# Editing a minibinder against a DUF4351 protein

The binder covers a helical surface on a DUF4351 domain-containing protein from a Myxococcales bacterium. Small glycine, alanine and serine residues lie there among greasy side chains and positively charged arginine and lysine.

Target sequence: MLAETLGNILDERHEKGREEGLQEGEARGIAKGREEGREEGEARGIAKGREEGLLKGLQKGEARGIAKGRVEGALSSLLKLVEMKFGTIGEADKERLAQLDSDQVTRALSRILTANTLADIF

Starting minibinder, 94 residues: SKKKITLDLLDEFAKNFFGGVDDEDDKKLKKMYKEVRKIIENATDKSPEEVFEEIKKATKKHGLDDDDDIDPDTKIFLAFINALFKLLFYLKNN

Modelled complex:
């Protein structure tokens, strides 16, 4: 390490330089931040509006995908009820069940326990 | 047992129906699922009429019994719950 006397001088200069750099950086940051804040505020408002519009569109698309997954999930449960009541069913009947839409699944669920044959739930 | 089979069907339906995705629109249905689960768990010594009334109260409590413009997902959910209630009392375990 440097001699104690030289080390003290260097330490003082290093500390003063660091402090002045921090103060100058802060002052420049505040001034630049105020101007950039106004411009960035306008740009951020436009970007936020675009981002919110994009997120809203993605949420609507996800909701439609979730609704389709719910029909498929309900079909899985319907199939189990059918198999519990009528036993194993053929692949043609499974394919027919897989094609049901939301209203048809709802009707099939409402009919399954009173149905005499598998055909009665369609 | 009928209770276990019924609970397994309910839980599997909920897993598939909600898909593991947190959707704010599902809050009513998830609360209803949890309450129906409790009703089935506590149904051992109850009559079918008692359990049916508990399900009706839960349906009304969560705002799911309105005839007005029920969305398709709610219709499926309620149709399944109704079928499940009938299974609880009428399906025989072999």
């Amino acid at each position: 390490m440097l001699a104690e006397t030289l080390g003290n001088i260097l330490d003082e200069r290093h500390e003063k330089g660091r402090e002045e750099g921090l103060q100058e950086g802060e002052a420049r940051g505040i001034a630049k931040g105020r101007e950039e804040g106004r411009e960035e505020g306008e740009a951020r408002g436009i970007a936020k509006g675009r981002e919110e519009g994009l997120l809203k569109g993605l949420q609507k698309g996800e909701a439609r995908g979730i609704a389709k997954g719910r029909v498929e999930g309900a079909l899985s449960s319907l199939l189990k009820l059918v198999e519990m009541k009528f036993g194993t069913i053929g692949e043609a009947d499974k394919e027919r069940l897989a094609q049901l839409d939301s209203d048809q699944v709802t009707r099939a669920l409402s009919r399954i326990l009173t149905a005499n044959t598998l055909a009665d739930i369609f | 047992s009928k209770k276990k089979i019924t609970l397994d069907l309910l839980d599997e339906f909920a897993k598939n129906f909600f898909g593991g995705v947190d959707d704010e629109d599902d809050k009513k249905l998830k609360k209803m699922y949890k309450e129906v689960r409790k009703i089935i768990e506590n149904a051992t010594d109850k009559s079918p009429e008692e359990v049916f009334e508990e399900i009706k109260k839960a349906t009304k409590k969560h705002g799911l019994d309105d005839d007005d413009d029920i969305d398709p997902d709610t219709k499926i959910f309620l149709a399944f719950i109704n079928a499940l209630f009938k299974l609880l009392f009428y399906l025989k375990n072999n």

All structures and binding effects here are computed rather than measured, and may be mistaken. A script chooses edits to the binder, and each mutant is compared with the reference, the best design so far.

## Phenylalanines 13 and 17 to isoleucine

Can branched side chains replace two rings on helix 1?

Result: The mutant ranks lower and is dropped. In the reference, Phe13 rests on target Ala74 and Ser77, and Phe17 on target Arg70. The mutant cannot be placed reliably, perhaps because isoleucine lacks the rings' reach.

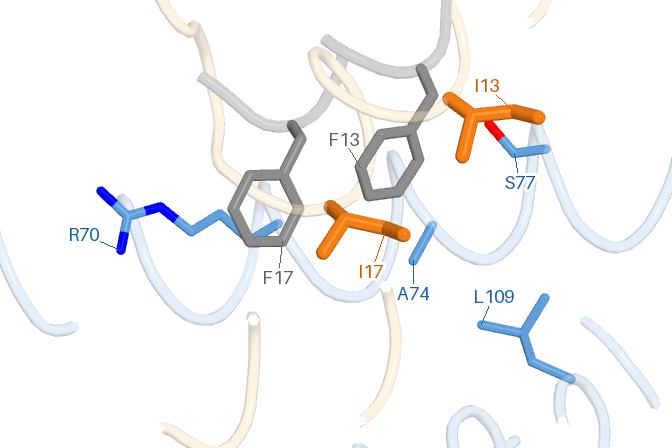
Isoleucines 13 and 17 overlaid on the reference pose near target Arg70, Ala74 and Ser77, with old side chains gray, new ones orange and target residues blue. The close-ups each come from a single predicted structure, whose polar contacts are dashed; a bond that most other predictions lack is treated as absent in the text.

## Leucine 29 to methionine, aspartate 73 to serine

What comes of adding flexibility and removing a charge?

Result: The predicted effect is positive, and both edits carry forward. Asp73 on helix 4 forms a salt bridge with target Arg70; Ser73 only grazes it, as does Met29 on helix 2. The binder shifts, bringing its Ile76 against target Val71, which may outweigh the lost bridge.

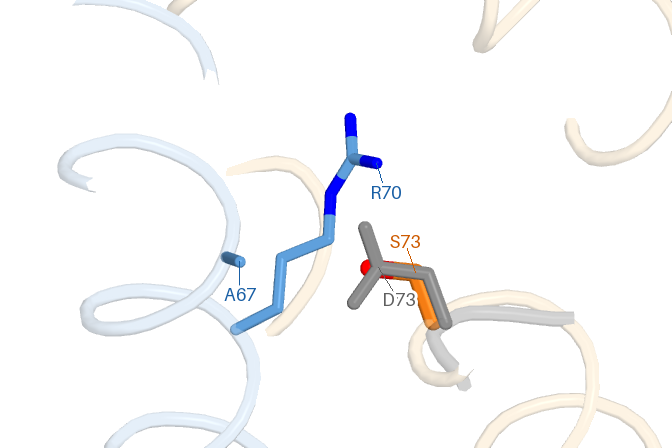
Aspartate 73 to serine, beside target Ala67 and Arg70.

## Phenylalanine 18 to leucine, leucine 87 to alanine

How do two smaller hydrophobic residues fare?

Result: The mutant scores about level, so the reference stays. Position 18 has no stable target contact either way. Ala87 gives up leucine's contact with target Met84, while binder Phe17 gains target Ala74 and binder Ile76 loses target Val71. These changes may balance out.

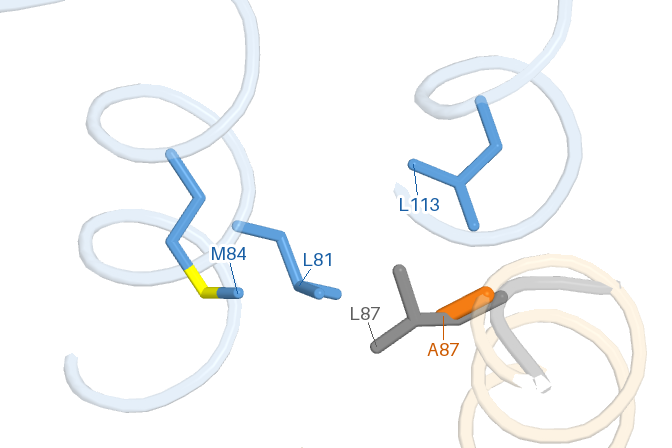
Leucine 87 to alanine, near target Leu81, Met84 and Leu113.

## Phenylalanine 13 to leucine, phenylalanine 80 to valine

What if helices 1 and 4 each trade a ring for an aliphatic side chain?

Result: This mutant scores far below the reference. Phe13 covers target Ala74 and Ser77, and Phe80 covers target Ser77, Leu81 and Leu109. No dependable pose emerges without them, suggesting that smaller residues underfill this patch.

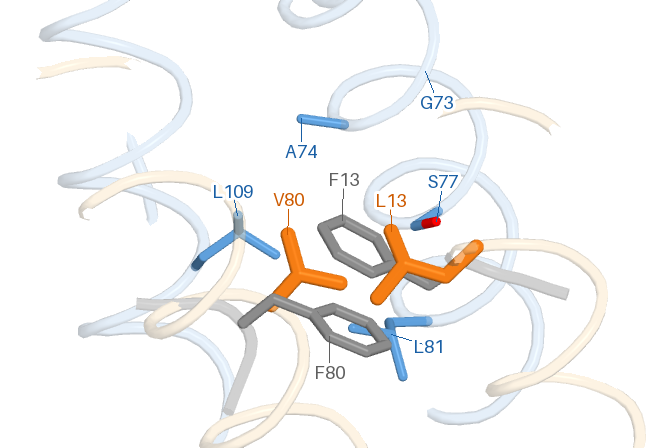
Phenylalanine 80 to valine and phenylalanine 13 to leucine, around target Ala74, Ser77, Leu81 and Leu109.

## Threonine 59 to lysine, serine 73 to aspartate, lysine 86 to glutamine

Does rearranging charges matter?

Result: The ranking is essentially unchanged, and the edits are not kept. Asp73 restores the salt bridge to target Arg70, while binder Ile76 leaves target Val71, a possible trade-off. Gln86 meets target Leu113 as lysine does, and position 59 stays outside the interface.

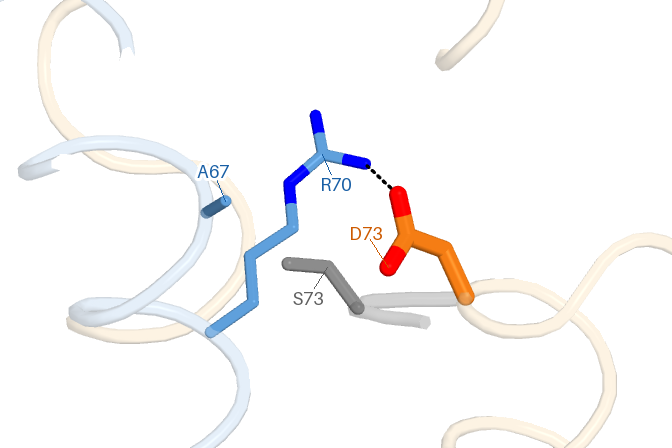
Serine 73 to aspartate, beside target Ala67 and Arg70.

## Isoleucine 76 to leucine, lysine 86 to arginine

What do two conservative edits on helix 4 do?

Result: The predicted effect is neutral, leaving the reference in place. In a shifted pose, Leu76 exchanges target Ser102 for Ala74, Val105 and Thr106, and Arg86 keeps target Leu113. Losses elsewhere, including binder Phe80's contact with target Leu109, may offset the gains.

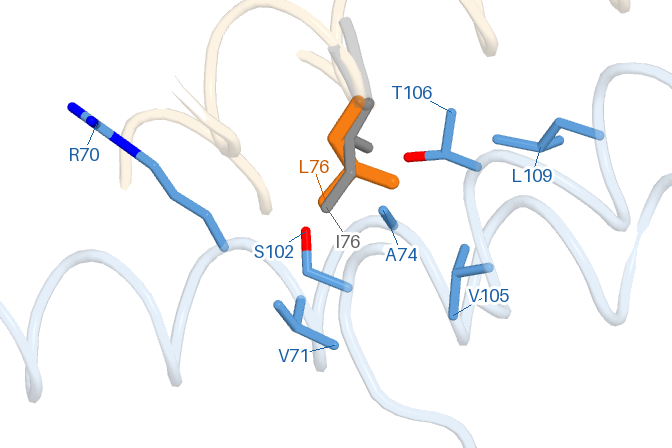
Isoleucine 76 to leucine, among target Val71, Ala74, Ser102, Val105 and Thr106.

## Phenylalanine 13 and alanine 79 to lysine

How does the interface respond to two lysines?

Result: The mutant is predicted to bind far more weakly. Its placement is uncertain, but Phe13 normally lies against target Ala74 and Ser77, and Ala79 against target Thr106 and Leu109. Burying charges there without acidic partners is probably costly.

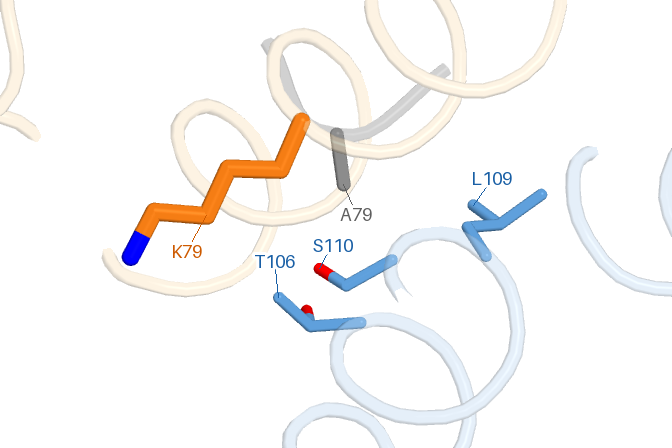
Alanine 79 to lysine, overlaid on the reference pose near target Thr106, Leu109 and Ser110.

## Aspartate 26 to threonine, lysine 86 to arginine

What happens when Arg86 accompanies an edit on helix 2?

Result: The mutant ranks higher and becomes the reference. Thr26 replaces a salt bridge to target Arg70 with a hydrogen bond, and Arg86 still leans on target Leu113. Binder Phe17 gains target Ala74, while binder Ile76 loses target Val71. Arg86's earlier neutral showing hints that Thr26 matters, but neither edit is tested alone.

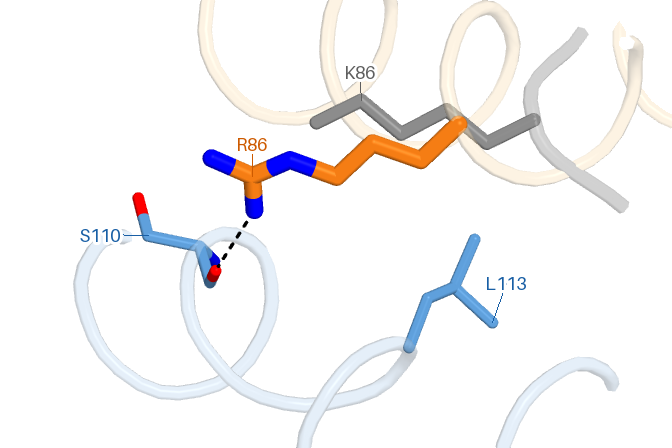
Lysine 86 to arginine, beside target Ser110 and Leu113.

## Aspartate 23 to tyrosine, alanine 79 to methionine

What does extra bulk do in a loop and on helix 4?

Result: The predicted effect is negative. Tyr23 reaches target Ile66, and Met79 trades target Thr106 for Ser110 while keeping Leu109. Binder Val21 loses target Ile66, and binder Phe17 and Thr26 lose their hydrogen bonds to target Arg70. A new salt bridge from binder Asp25 to that arginine apparently cannot compensate.

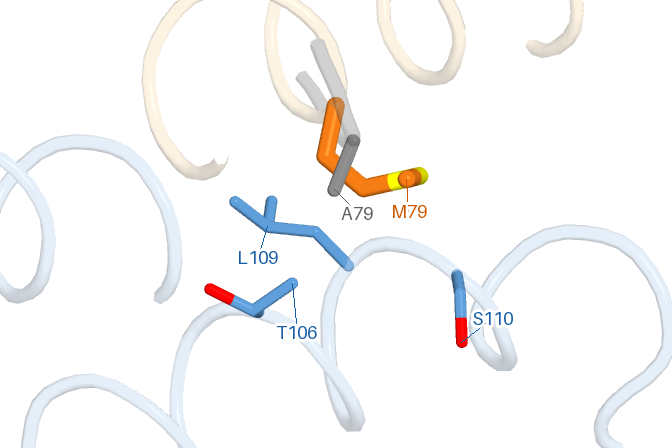
Alanine 79 to methionine, near target Thr106, Leu109 and Ser110.

## Leucine 9 to threonine, lysine 75 to leucine

What if helix 1 becomes more polar and helix 4 less so?

Result: The design ranks far lower. Leu9 spans target Lys80 and Met84, whereas Thr9 reaches only the lysine. The pose shifts, and binder Glu12 stops packing against target Lys80. Position 75 merely brushes target Thr106 either way, making Thr9 the likelier cause.

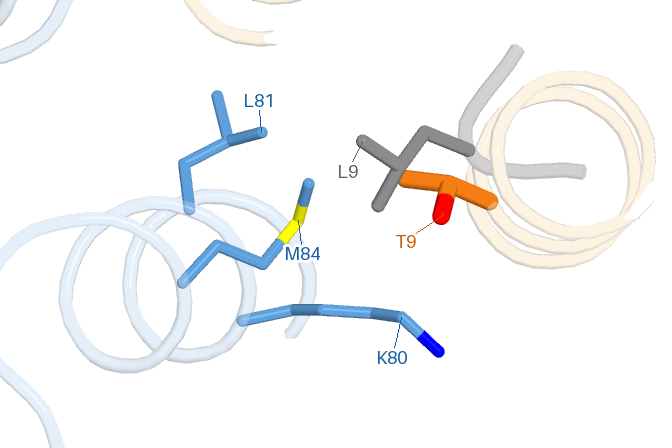
Leucine 9 to threonine, near target Lys80, Leu81 and Met84.

## Leucine 9 to tyrosine, phenylalanine 18 to valine

Does moving an aromatic ring along helix 1 matter?

Result: The predicted effect is strongly negative. Tyr9 keeps target Met84 but loses Lys80, Val18 loses a glancing contact with target Arg70, and the binder moves. Leucine may be the size that bridges both partners at position 9.

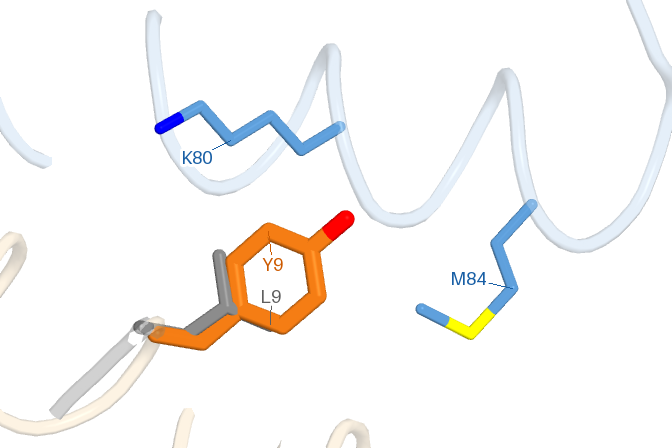
Leucine 9 to tyrosine near target Lys80 and Met84, with the old binder overlaid on the new pose.

## Phenylalanine 17 to tryptophan, glycine 20 to alanine

How do larger residues fare around the end of helix 1?

Result: They score far below the reference. Trp17 retains the packing and backbone hydrogen bond with target Arg70 but loses Ala74. Binder Glu12 and Asn16 lose packing against target Lys80 and Gly73, respectively. Ala20 makes no lasting target contact, though it might strain its loop.

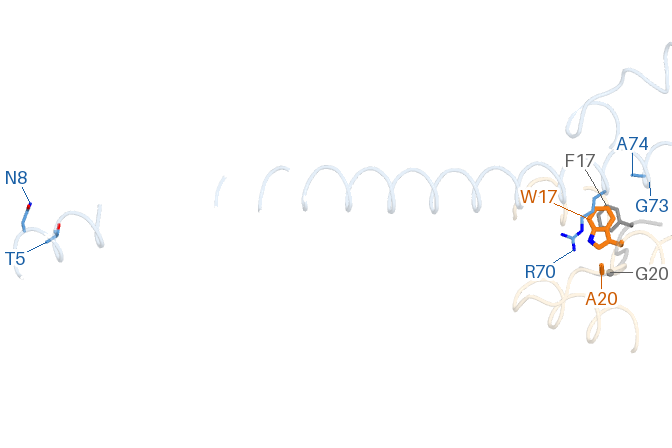
Phenylalanine 17 to tryptophan and glycine 20 to alanine, with target Arg70, Gly73 and Ala74.

## Isoleucines 5 and 76 to valine, phenylalanine 17 to leucine

What follows from trimming three hydrophobic side chains?

Result: The mutant is predicted to bind much more weakly. Leu17 still touches target Arg70 but loses the backbone hydrogen bond and target Ala74. Val5 loses a faint contact with target Met84, and Val76 adds target Val105 as the pose shifts. Gains along helix 4 seem insufficient to cover helix 1's losses.

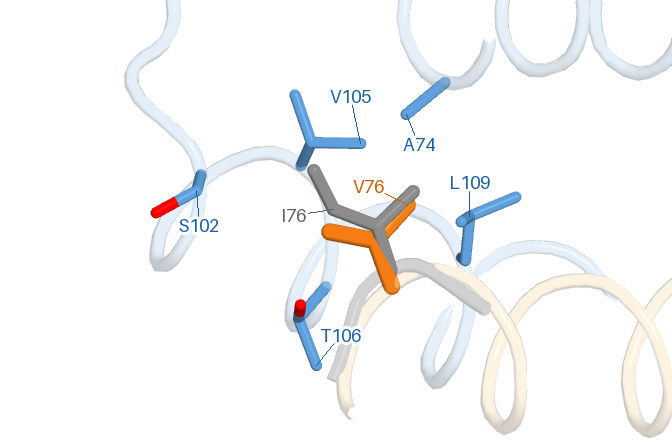
Isoleucine 76 to valine near target Ser102 and Val105, with the old binder overlaid on the new pose.

## Leucine 9 and alanine 79 to valine, asparagine 16 to proline

How do the helices take to valine and proline?

Result: This mutant ranks far lower, with no trustworthy pose. In the reference, Asn16 sits against target Gly73 and hydrogen-bonds to target Ser76. Proline lacks that polar side chain and may distort helix 1, while the valines may fit poorly against target Met84 and Leu109.

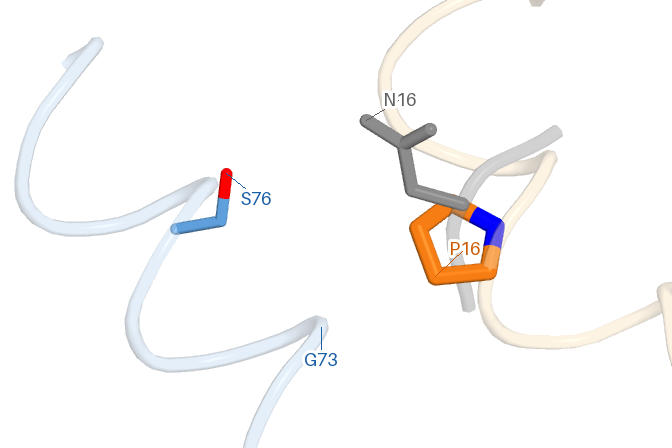
Asparagine 16 to proline, beside target Gly73 and Ser76.

## Phenylalanine 17 to serine, arginine 86 to isoleucine

What if one contact turns polar and another hydrophobic?

Result: The pair scores far below the reference, and its pose is unresolved. Serine probably cannot replace Phe17's broad contact with target Arg70 and Ala74, though changing Arg86 beside target Leu113 could also contribute.

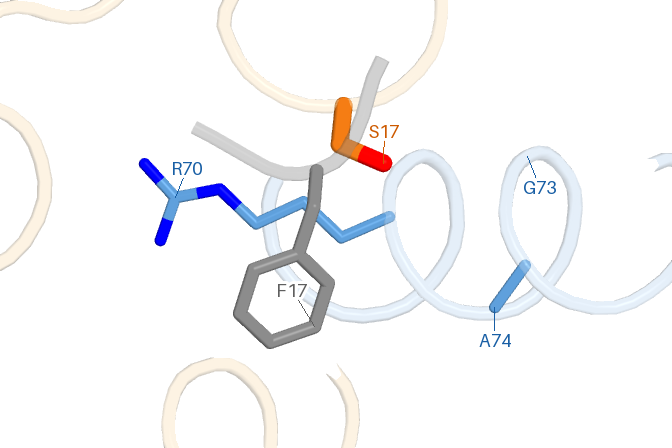
Phenylalanine 17 to serine, near target Arg70, Gly73 and Ala74.

## Lysine 3 to threonine, phenylalanine 85 to arginine, tyrosine 90 to tryptophan

What do one edit on helix 1 and two on helix 4 bring?

Result: The mutant is predicted to bind more tightly, and all three edits are kept. None of the old residues holds a stable target contact, nor do Thr3 and Arg85. Trp90, however, lies against target Lys85 and Leu113, so its larger ring plausibly explains the gain. Binder Leu87 also reaches target Leu113, while binder Phe17 loses target Ala74.

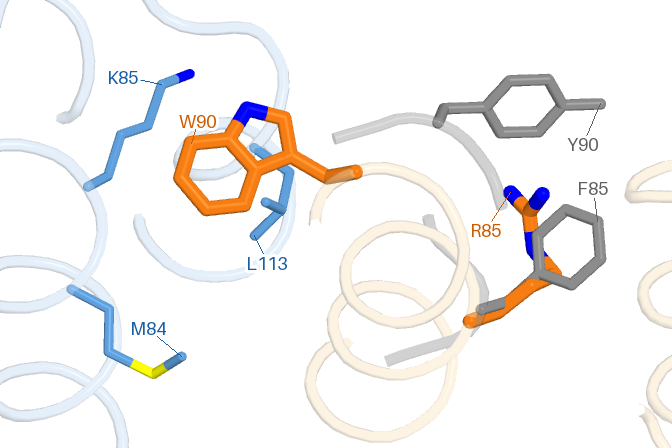
Tyrosine 90 to tryptophan and phenylalanine 85 to arginine, with target Met84, Lys85 and Leu113.

## Phenylalanine 13 and tryptophan 90 to glutamine

Can amides stand in for these rings?

Result: The predicted effect is strongly negative, and the reference stands. No convincing pose is found. Glutamine probably cannot match the nonpolar surface that Phe13 offers target Ala74 and Ser77, or that Trp90 offers target Lys85 and Leu113.

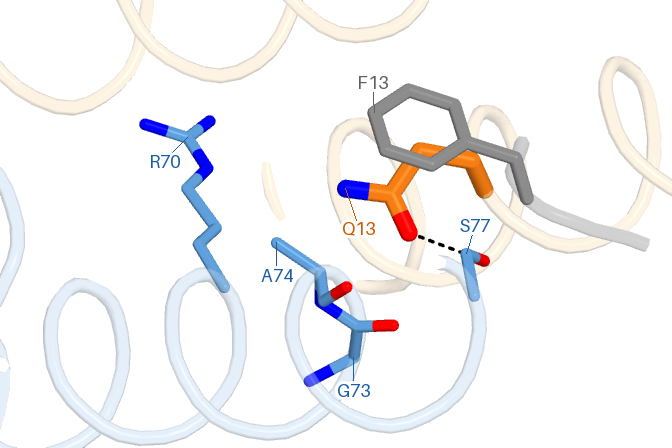
Phenylalanine 13 to glutamine, near target Ala74 and Ser77.

## What this target wants

The best design ranks far higher than the start and has a confidently predicted interface. It carries the new residues Thr3, Thr26, Met29, Ser73, Arg85, Arg86 and Trp90.

Final sequence: SKTKITLDLLDEFAKNFFGGVDDEDTKKMKKMYKEVRKIIENATDKSPEEVFEEIKKATKKHGLDDDDDIDPSTKIFLAFINALRRLLFWLKNN

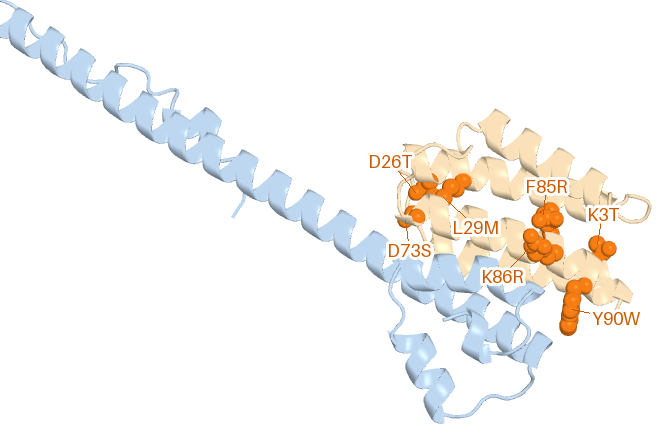
The final complex, with the target pale blue, the binder pale orange and side chains that differ from the start as orange spheres.

Every mutant combines edits, so single-position preferences are inferences. On binder helix 1, the predictions favor leucine at 9 across target Lys80 and Met84, phenylalanine at 13 over target Ala74 and Ser77, and phenylalanine at 17 against target Arg70. That arginine takes hydrogen bonds from binder Phe17 and Thr26 and appears not to need a salt bridge.

On helix 4, they favor isoleucine or leucine at 76, a small alanine at 79, and phenylalanine at 80 against target Ser77 and Leu109. A long side chain at 86 and tryptophan at 90 cover target Leu113, while Leu87 seems more negotiable.

The predictions argue against replacing the interface phenylalanines, resizing Leu9, enlarging Ala79, burying lysines or putting proline in helix 1.